Minibinder variants against RraB

The target is the ribonuclease E inhibitor RraB from the Telluria group, possibly one domain of the full protein. The site spans several strands, a neighbouring helix and an acidic loop, with many carboxylates set around a few aromatic side chains.

Target sequence: MAVLNLVEVVVMYKRVETWPDDADGEVLRLLAESGFDFSAEVPIEFNVDVEEWPPGEALLAELRKHYDDVECVEAEDGDRFVQFVVTGRVSYDLVTSVQRAATELAAPFGGWCDSWGANA

Starting binder, 70 residues in three helices: PSFEELRRLLLEARRRVHREGGVSPVYALRIAYRELYREFRDDPEAQEEIIEIYRELKREIEEAREQARQ

Predicted structure:
Amino acid sequence: MAVLNLVEVVVMYKRVETWPDDADGEVLRLLAESGFDFSAEVPIEFNVDVEEWPPGEALLAELRKHYDDVECVEAEDGDRFVQFVVTGRVSYDLVTSVQRAATELAAPFGGWCDSWGANA
Amino acid sequence: PSFEELRRLLLEARRRVHREGGVSPVYALRIAYRELYREFRDDPEAQEEIIEIYRELKREIEEAREQARQ
């Protein structure tokens, strides 16, 4: 039987109130509604869209300097993107800063970090 | 199936994935798109329409994100 104490409930409500009303905040609110454990360190997937495929070696090398598990994902349907994983506690600051940093690293090569997901 | 029916199916799947999967909107769309594409693997014409719908919806989400960023 899982029982939240009063402190845990109050911390969850304060966390929800501080998230901005944007796409990232919406995901965080949905995670909170589903009972996600924000104190857990989990793999967080980040997706980088690119103008050219396959992505150039320079882009992959630059991402690999900063991130582990950089992979080129190519599905049968022709959808393709670069994915990397950051293991950590899901927070607004973490997901927005990683998306921003990855976009900055990728921009010279025609790339853009457009999405993320945690423990889906 | 018609273009409008395929669009409705894709949007319904995206909503479910987004709500249940802990993924941001473009990622939810990618997952939903892949599911629908596979579901229609025996209908190449439907698959081509699903691809076009996916690209259109992706552009809409990215445009909304750009506007919010300014």

All structures and changes in binding here come from prediction, not measurement. Each mutant is built on the current lead, the best design so far.

The first mutant has lysine in place of Gly21 and glutamate in place of Arg65. The predicted consequence is greatly strengthened binding. Loop position 21 stays at the fringe of the interface. In helix 3, Glu65 rests against target Ala23, giving up arginine's hydrogen bonds to target Gln99 and the Asp114 backbone. Binder Arg34 gains packing with target Phe81, and binder Lys58 a salt bridge to target Asp114. Neither mutation can be credited alone, and both carry forward.

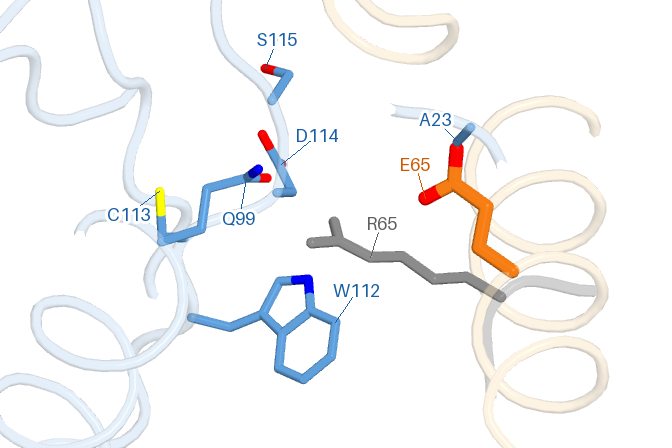
Glutamate (orange) in place of Arg65 (gray), with target residues including Ala23, Gln99 and Asp114 in blue. Each close-up shows one of several predicted models, with close polar atoms joined by dashes; the text goes by what most predictions agree on, which may be fewer bonds.

Next is lysine in place of Arg34, in helix 2. Predicted verdict: a severely impaired binder. Arginine lies against target Ala75 and Phe81, whereas lysine only grazes target Ala75, Asp77 and Asp79. The charge is unchanged, so arginine's reach and broad guanidinium group probably matter.

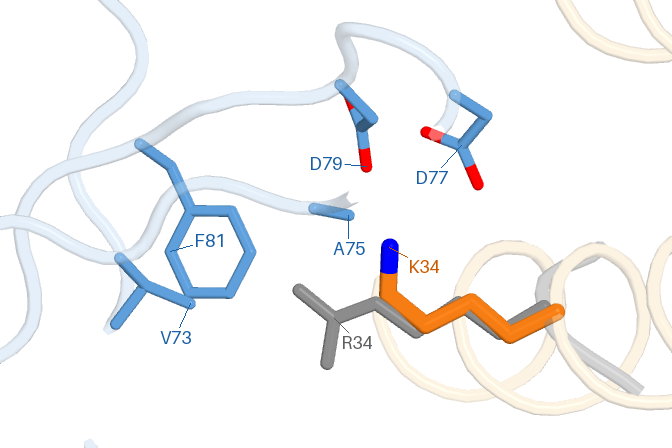
Lysine in place of Arg34, near target Ala75, Asp77 and Phe81.

With tryptophan in place of both Ser24 and Arg34, predicted affinity is far lower than the current lead's. No reliable bound pose emerges. In the lead, loop residue Ser24 pairs backbone to backbone with target Trp116 and adds a side-chain hydrogen bond to that backbone. An indole may crowd this pairing, though losing Arg34 could suffice.

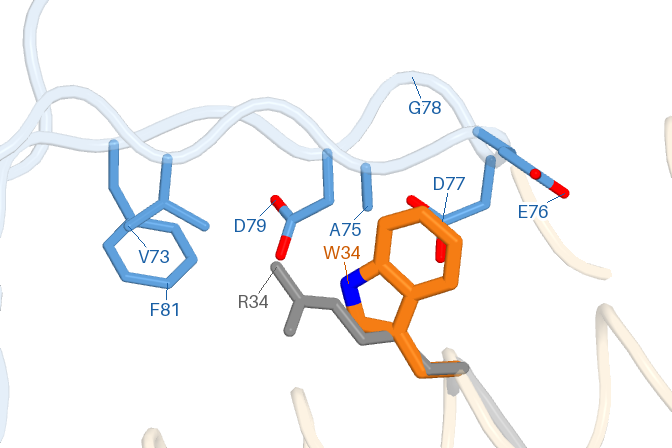
Tryptophan in place of Arg34, overlaid on the lead's pose near target Ala75 and Phe81.

Between the current lead and a mutant with lysine in place of Tyr27, the better predicted binder is by far the lead. This helix 2 tyrosine hydrogen bonds to target Glu45 and Gln83 and covers target Asn47, Trp116 and Gly117. The mutant cannot be placed with confidence, suggesting that a complementary charge cannot replace the ring.

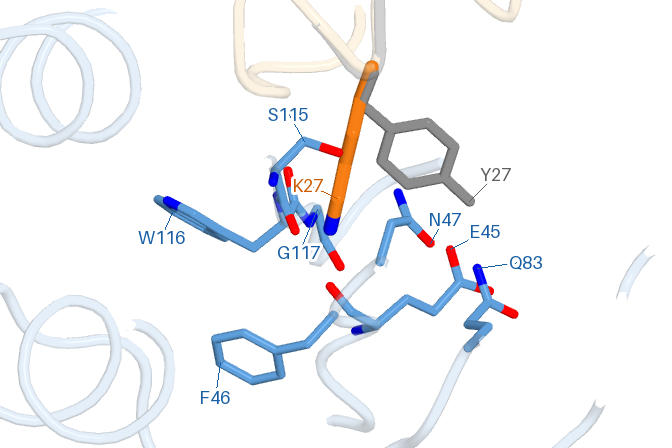
Lysine in place of Tyr27, overlaid on the lead's pose near target Glu45, Gln83 and Trp116.

Glutamate in place of Lys21 with asparagine in place of Ser24 sharply weakens predicted binding. The pose becomes uncertain. Lys21 only brushes target Leu31 in the lead, so disturbing serine's bonds to target Trp116 is a plausible cause, but the charge reversal may contribute.

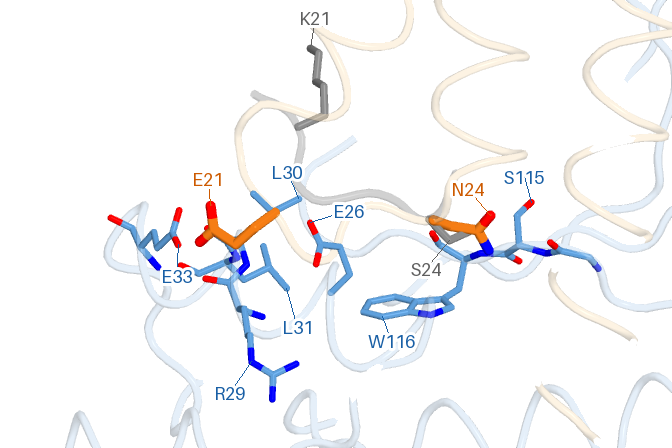
Glutamate in place of Lys21 and asparagine in place of Ser24, overlaid on the lead's pose near target Leu31 and Trp116.

For isoleucine in place of Gly22 with valine in place of Lys58, the computed verdict is a much poorer binder, with no dependable pose. Valine cannot make the salt bridges from helix 3 to target Asp49 and Asp114, and isoleucine may strain a loop that glycine fits easily. The two effects are not separated.

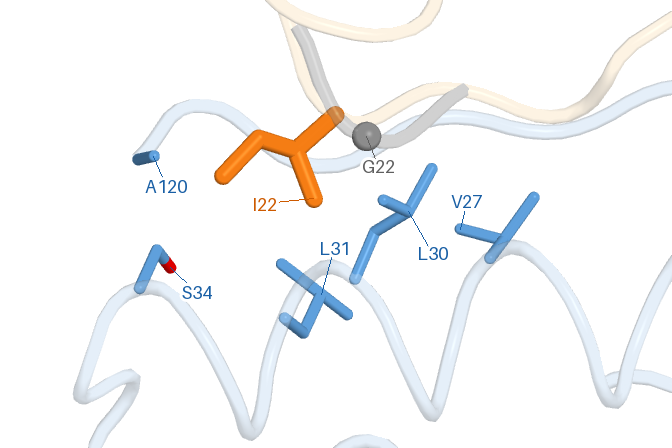
Isoleucine in place of Gly22, near target Val27, Leu30 and Leu31.

With isoleucine in place of Leu11 and leucine in place of His18, both in helix 1, predicted affinity is higher. Position 11 has no lasting target contact either way, Leu18 touches target Leu30 less than histidine does, and binder Arg34 loses its packing with target Phe81. These contacts do not explain the gain. Both mutations join the lead.

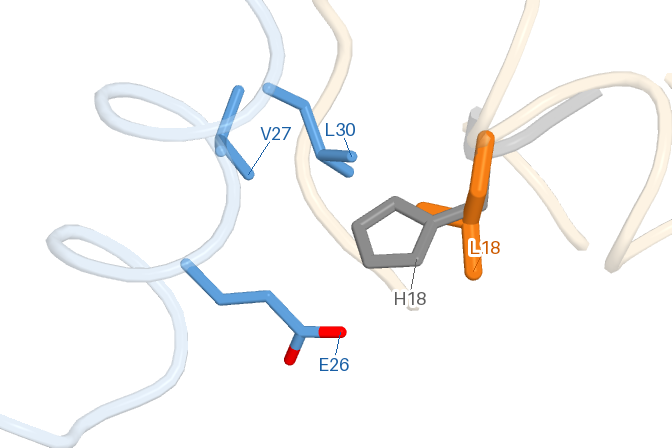
Leucine in place of His18, near target Glu26, Val27 and Leu30.

Against a mutant with glutamine in place of Tyr27 and lysine in place of Arg30, the current lead is predicted to bind far better. The mutant has no trustworthy pose. It lacks both the tyrosine ring and an arginine that pairs with target Asp79 and Asp114, hydrogen bonds to target Ser115 and leans on target Phe81. Lysine's single amine probably cannot serve all these partners.

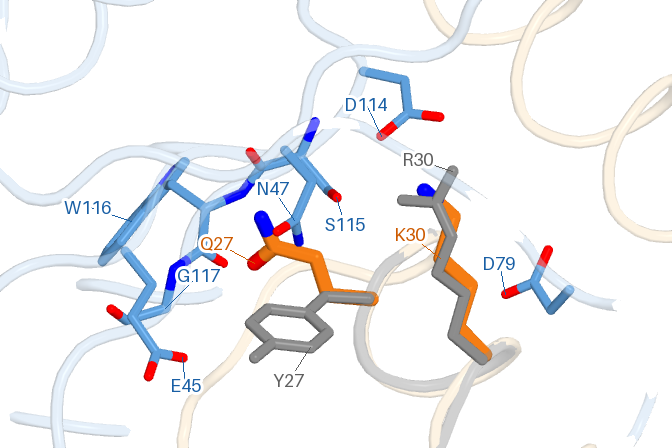
Glutamine in place of Tyr27 and lysine in place of Arg30, overlaid on the lead's pose near target Glu45, Asp79 and Asp114.

The consequence of arginine in place of Tyr37, in helix 2, is weakened predicted binding. Arginine keeps the packing against target Asp77 and adds a hydrogen bond to its backbone. However, binder Tyr33 loses its own bond there, binder Arg38 its salt bridge to target Glu76, and binder Tyr54 its packing with target Asp79. Those losses seem to outweigh the new bond.

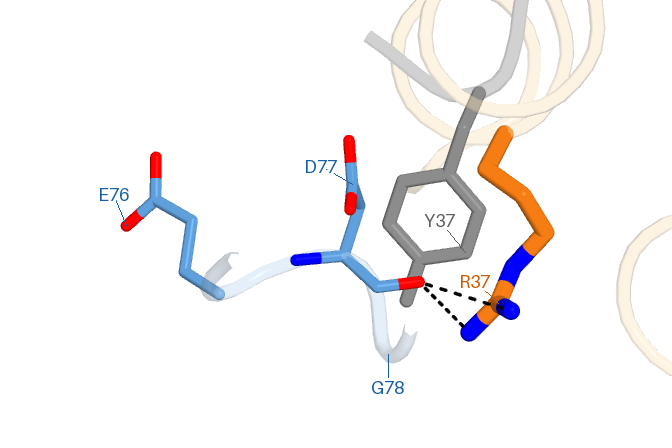
Arginine in place of Tyr37, near target Glu76, Asp77 and Gly78.

Phenylalanine in place of Tyr37 comes next, with glutamate in place of Arg38. Predicted verdict: an impaired binder. The ring no longer holds against target Asp77, and the salt bridge to target Glu76 disappears, as does one between binder Arg34 and target Asp77. The hold on the acidic loop appears to loosen, through either mutation or both.

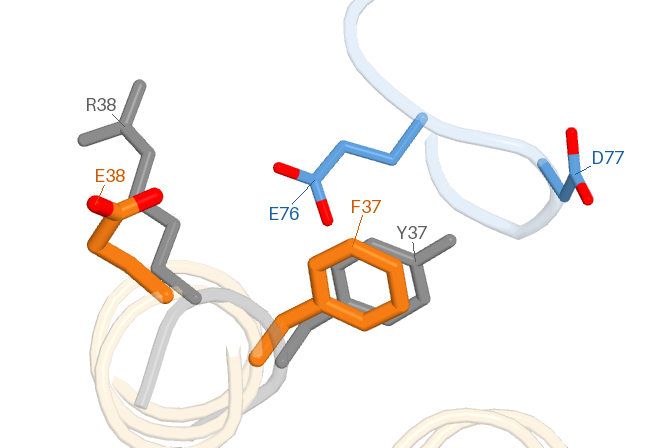
Phenylalanine in place of Tyr37 and glutamate in place of Arg38, near target Glu76 and Asp77.

With asparagine in place of Tyr33, in helix 2, computed affinity is higher. The smaller residue gives up a hydrogen bond to the backbone of target Asp77 and scarcely reaches it. Meanwhile binder Tyr37 and Arg38 settle against target Glu76, with Tyr37 hydrogen bonding to its backbone. Less bulk may let the loop seat better. This becomes the current lead.

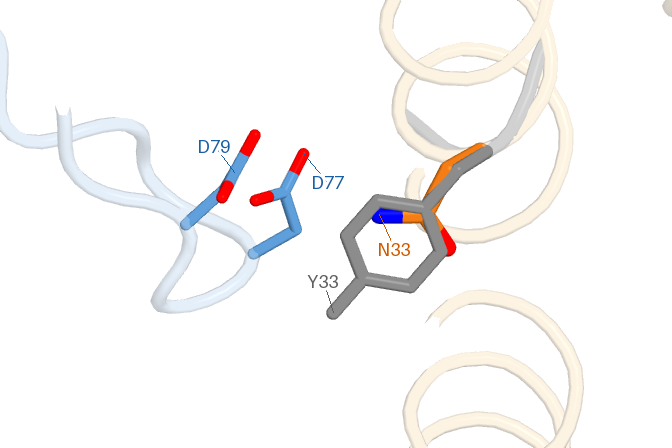
Asparagine in place of Tyr33, near target Asp77 and Asp79.

Of the current lead and a mutant with tyrosine in place of Val23, the better predicted binder is the lead. Either loop residue sits against target Gly117, so the contacts leave the difference unexplained.

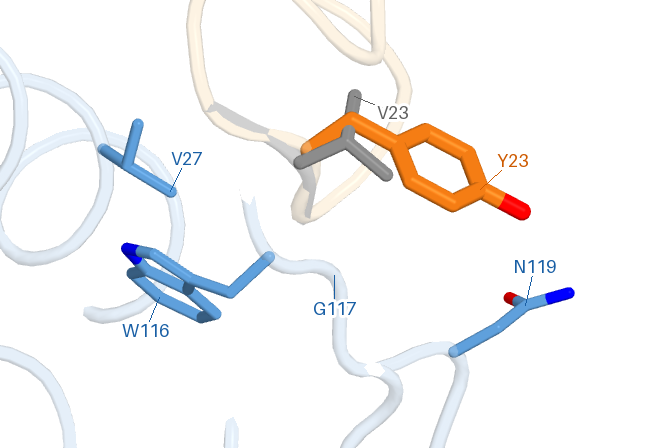
Tyrosine in place of Val23, near target Val27, Gly117 and Asn119.

Threonine in place of Ser24 with glutamate in place of Arg38 roughly preserves predicted binding. Threonine retains a hydroxyl and the bonds to target Trp116 while adding contact with target Val27. Glu38 loses the salt bridge to target Glu76. Either that bridge is dispensable or threonine compensates. Neither mutation is kept.

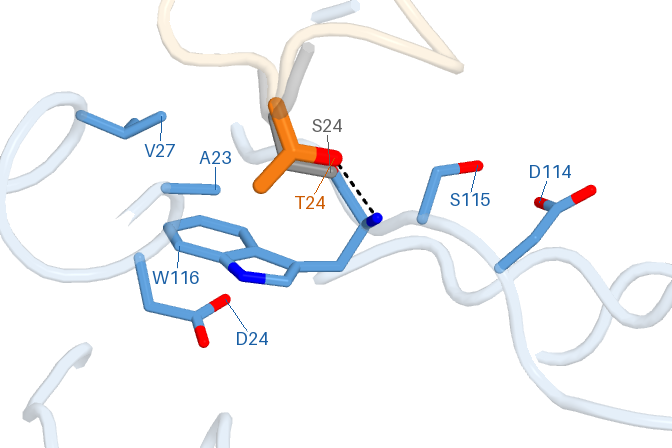
Threonine in place of Ser24, near target Val27 and Trp116.

For alanine in place of Tyr27, the modelled verdict is an impaired binder. A methyl group cannot hydrogen bond to target Glu45 or Gln83 and only skims target Asn47 and Trp116, which likely accounts for the loss.

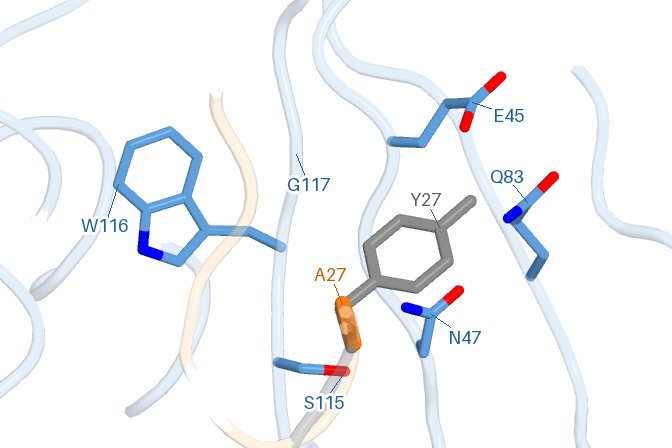
Alanine in place of Tyr27, near target Glu45, Asn47 and Gln83.

With histidine in place of both Arg30 and Arg38, predicted affinity is far lower. His30 still meets target Phe81, but a hydrogen bond to target Asp79 replaces the salt bridges. His38 lets go of target Glu76, and binder Lys58 loses its bridge to target Asp114. Short, mostly neutral histidines seem ill suited to this acidic surface.

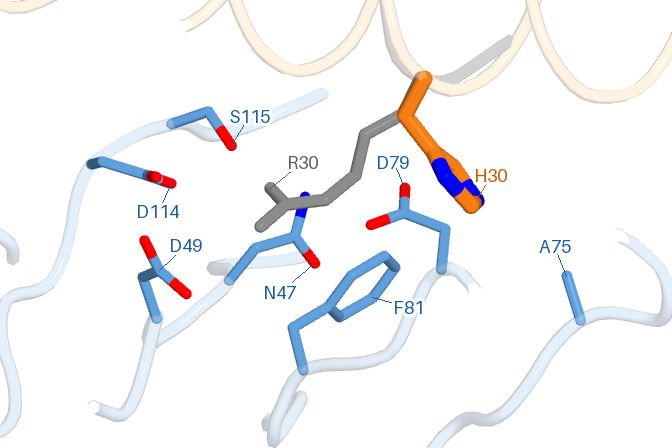
Histidine in place of Arg30, near target Asp79, Phe81 and Asp114.

Compared with a mutant carrying phenylalanine in place of Tyr27 and methionine in place of Tyr37, the current lead is much the better predicted binder. Phe27 still covers target Trp116 and Gly117 but has no hydroxyl for target Glu45 and Gln83. Met37 touches target Asp77, while it and binder Arg38 both lose target Glu76. Either missing hydroxyl could matter.

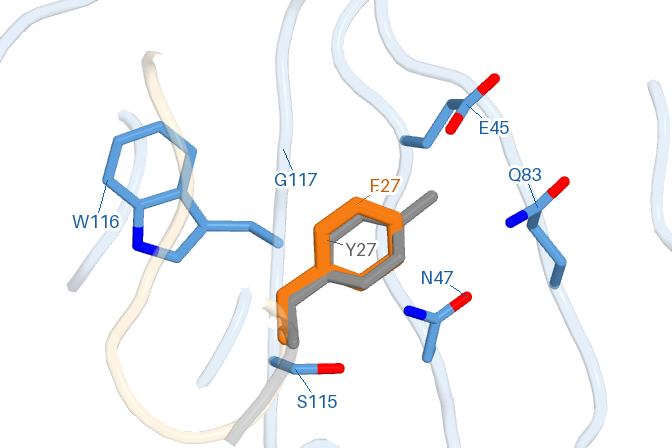
Phenylalanine in place of Tyr27, near target Glu45, Gln83 and Trp116.

Valine in place of both Arg19 and Arg30 greatly weakens predicted binding and leaves the pose unresolved. In the lead, Arg19 of helix 1 lies against target Leu30. Removing Arg30's salt bridges is the likelier cause, although that position is never mutated alone.

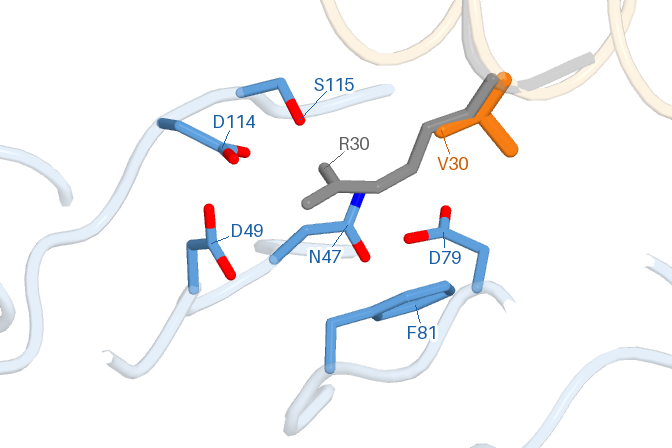
Valine in place of Arg30, overlaid on the lead's pose near target Asp79, Phe81 and Asp114.

For glutamine in place of Ser24 with tyrosine in place of Arg34, the predicted verdict is a severely impaired binder. Gln24 keeps the bonds to target Trp116 and adds one to target Asp24. Tyr34 trades a salt bridge with target Asp77 for packing against target Glu76. Given the result with lysine at 34, losing arginine is a reasonable suspect.

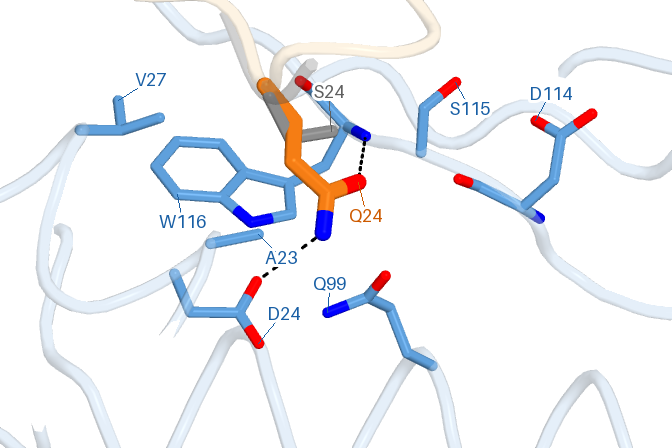
Glutamine in place of Ser24, near target Asp24, Val27 and Trp116.

The best design overall is the lead carrying Ile11, Leu18, Lys21, Asn33 and Glu65, which is predicted to bind far better than the start.

Final sequence: PSFEELRRLLIEARRRVLREKGVSPVYALRIANRELYREFRDDPEAQEEIIEIYRELKREIEEAEEQARQ

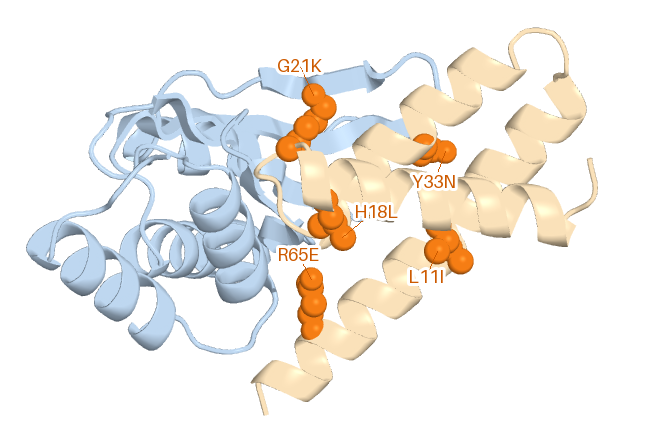
The final complex, with the target pale blue, the binder pale orange and side chains that differ from the start as orange spheres.

The predictions favor a binder whose loop pairs with the backbone of target Trp116 and Ala118, with glycine at 22, valine at 23 and a small hydroxyl residue at 24. They favor tyrosine at 27 for its packing and hydrogen bonds, and Arg30, Arg34 and Lys58 facing the target's aspartates. At the target's acidic loop, they favor binder Tyr37 with the smaller asparagine at 33. Single mutations support the choices at 23, 27, 33, 34 and 37, while the rest lean on paired mutations and contacts.

The predictions disfavor replacing binder Tyr27, Arg30 or Arg34, or putting bulky residues at 22 to 24. Positive charge alone is not enough for this acidic target: lysine at 27 or 34 and arginine at 37 all lower predicted affinity, so shape and hydrogen-bond geometry appear to count as well.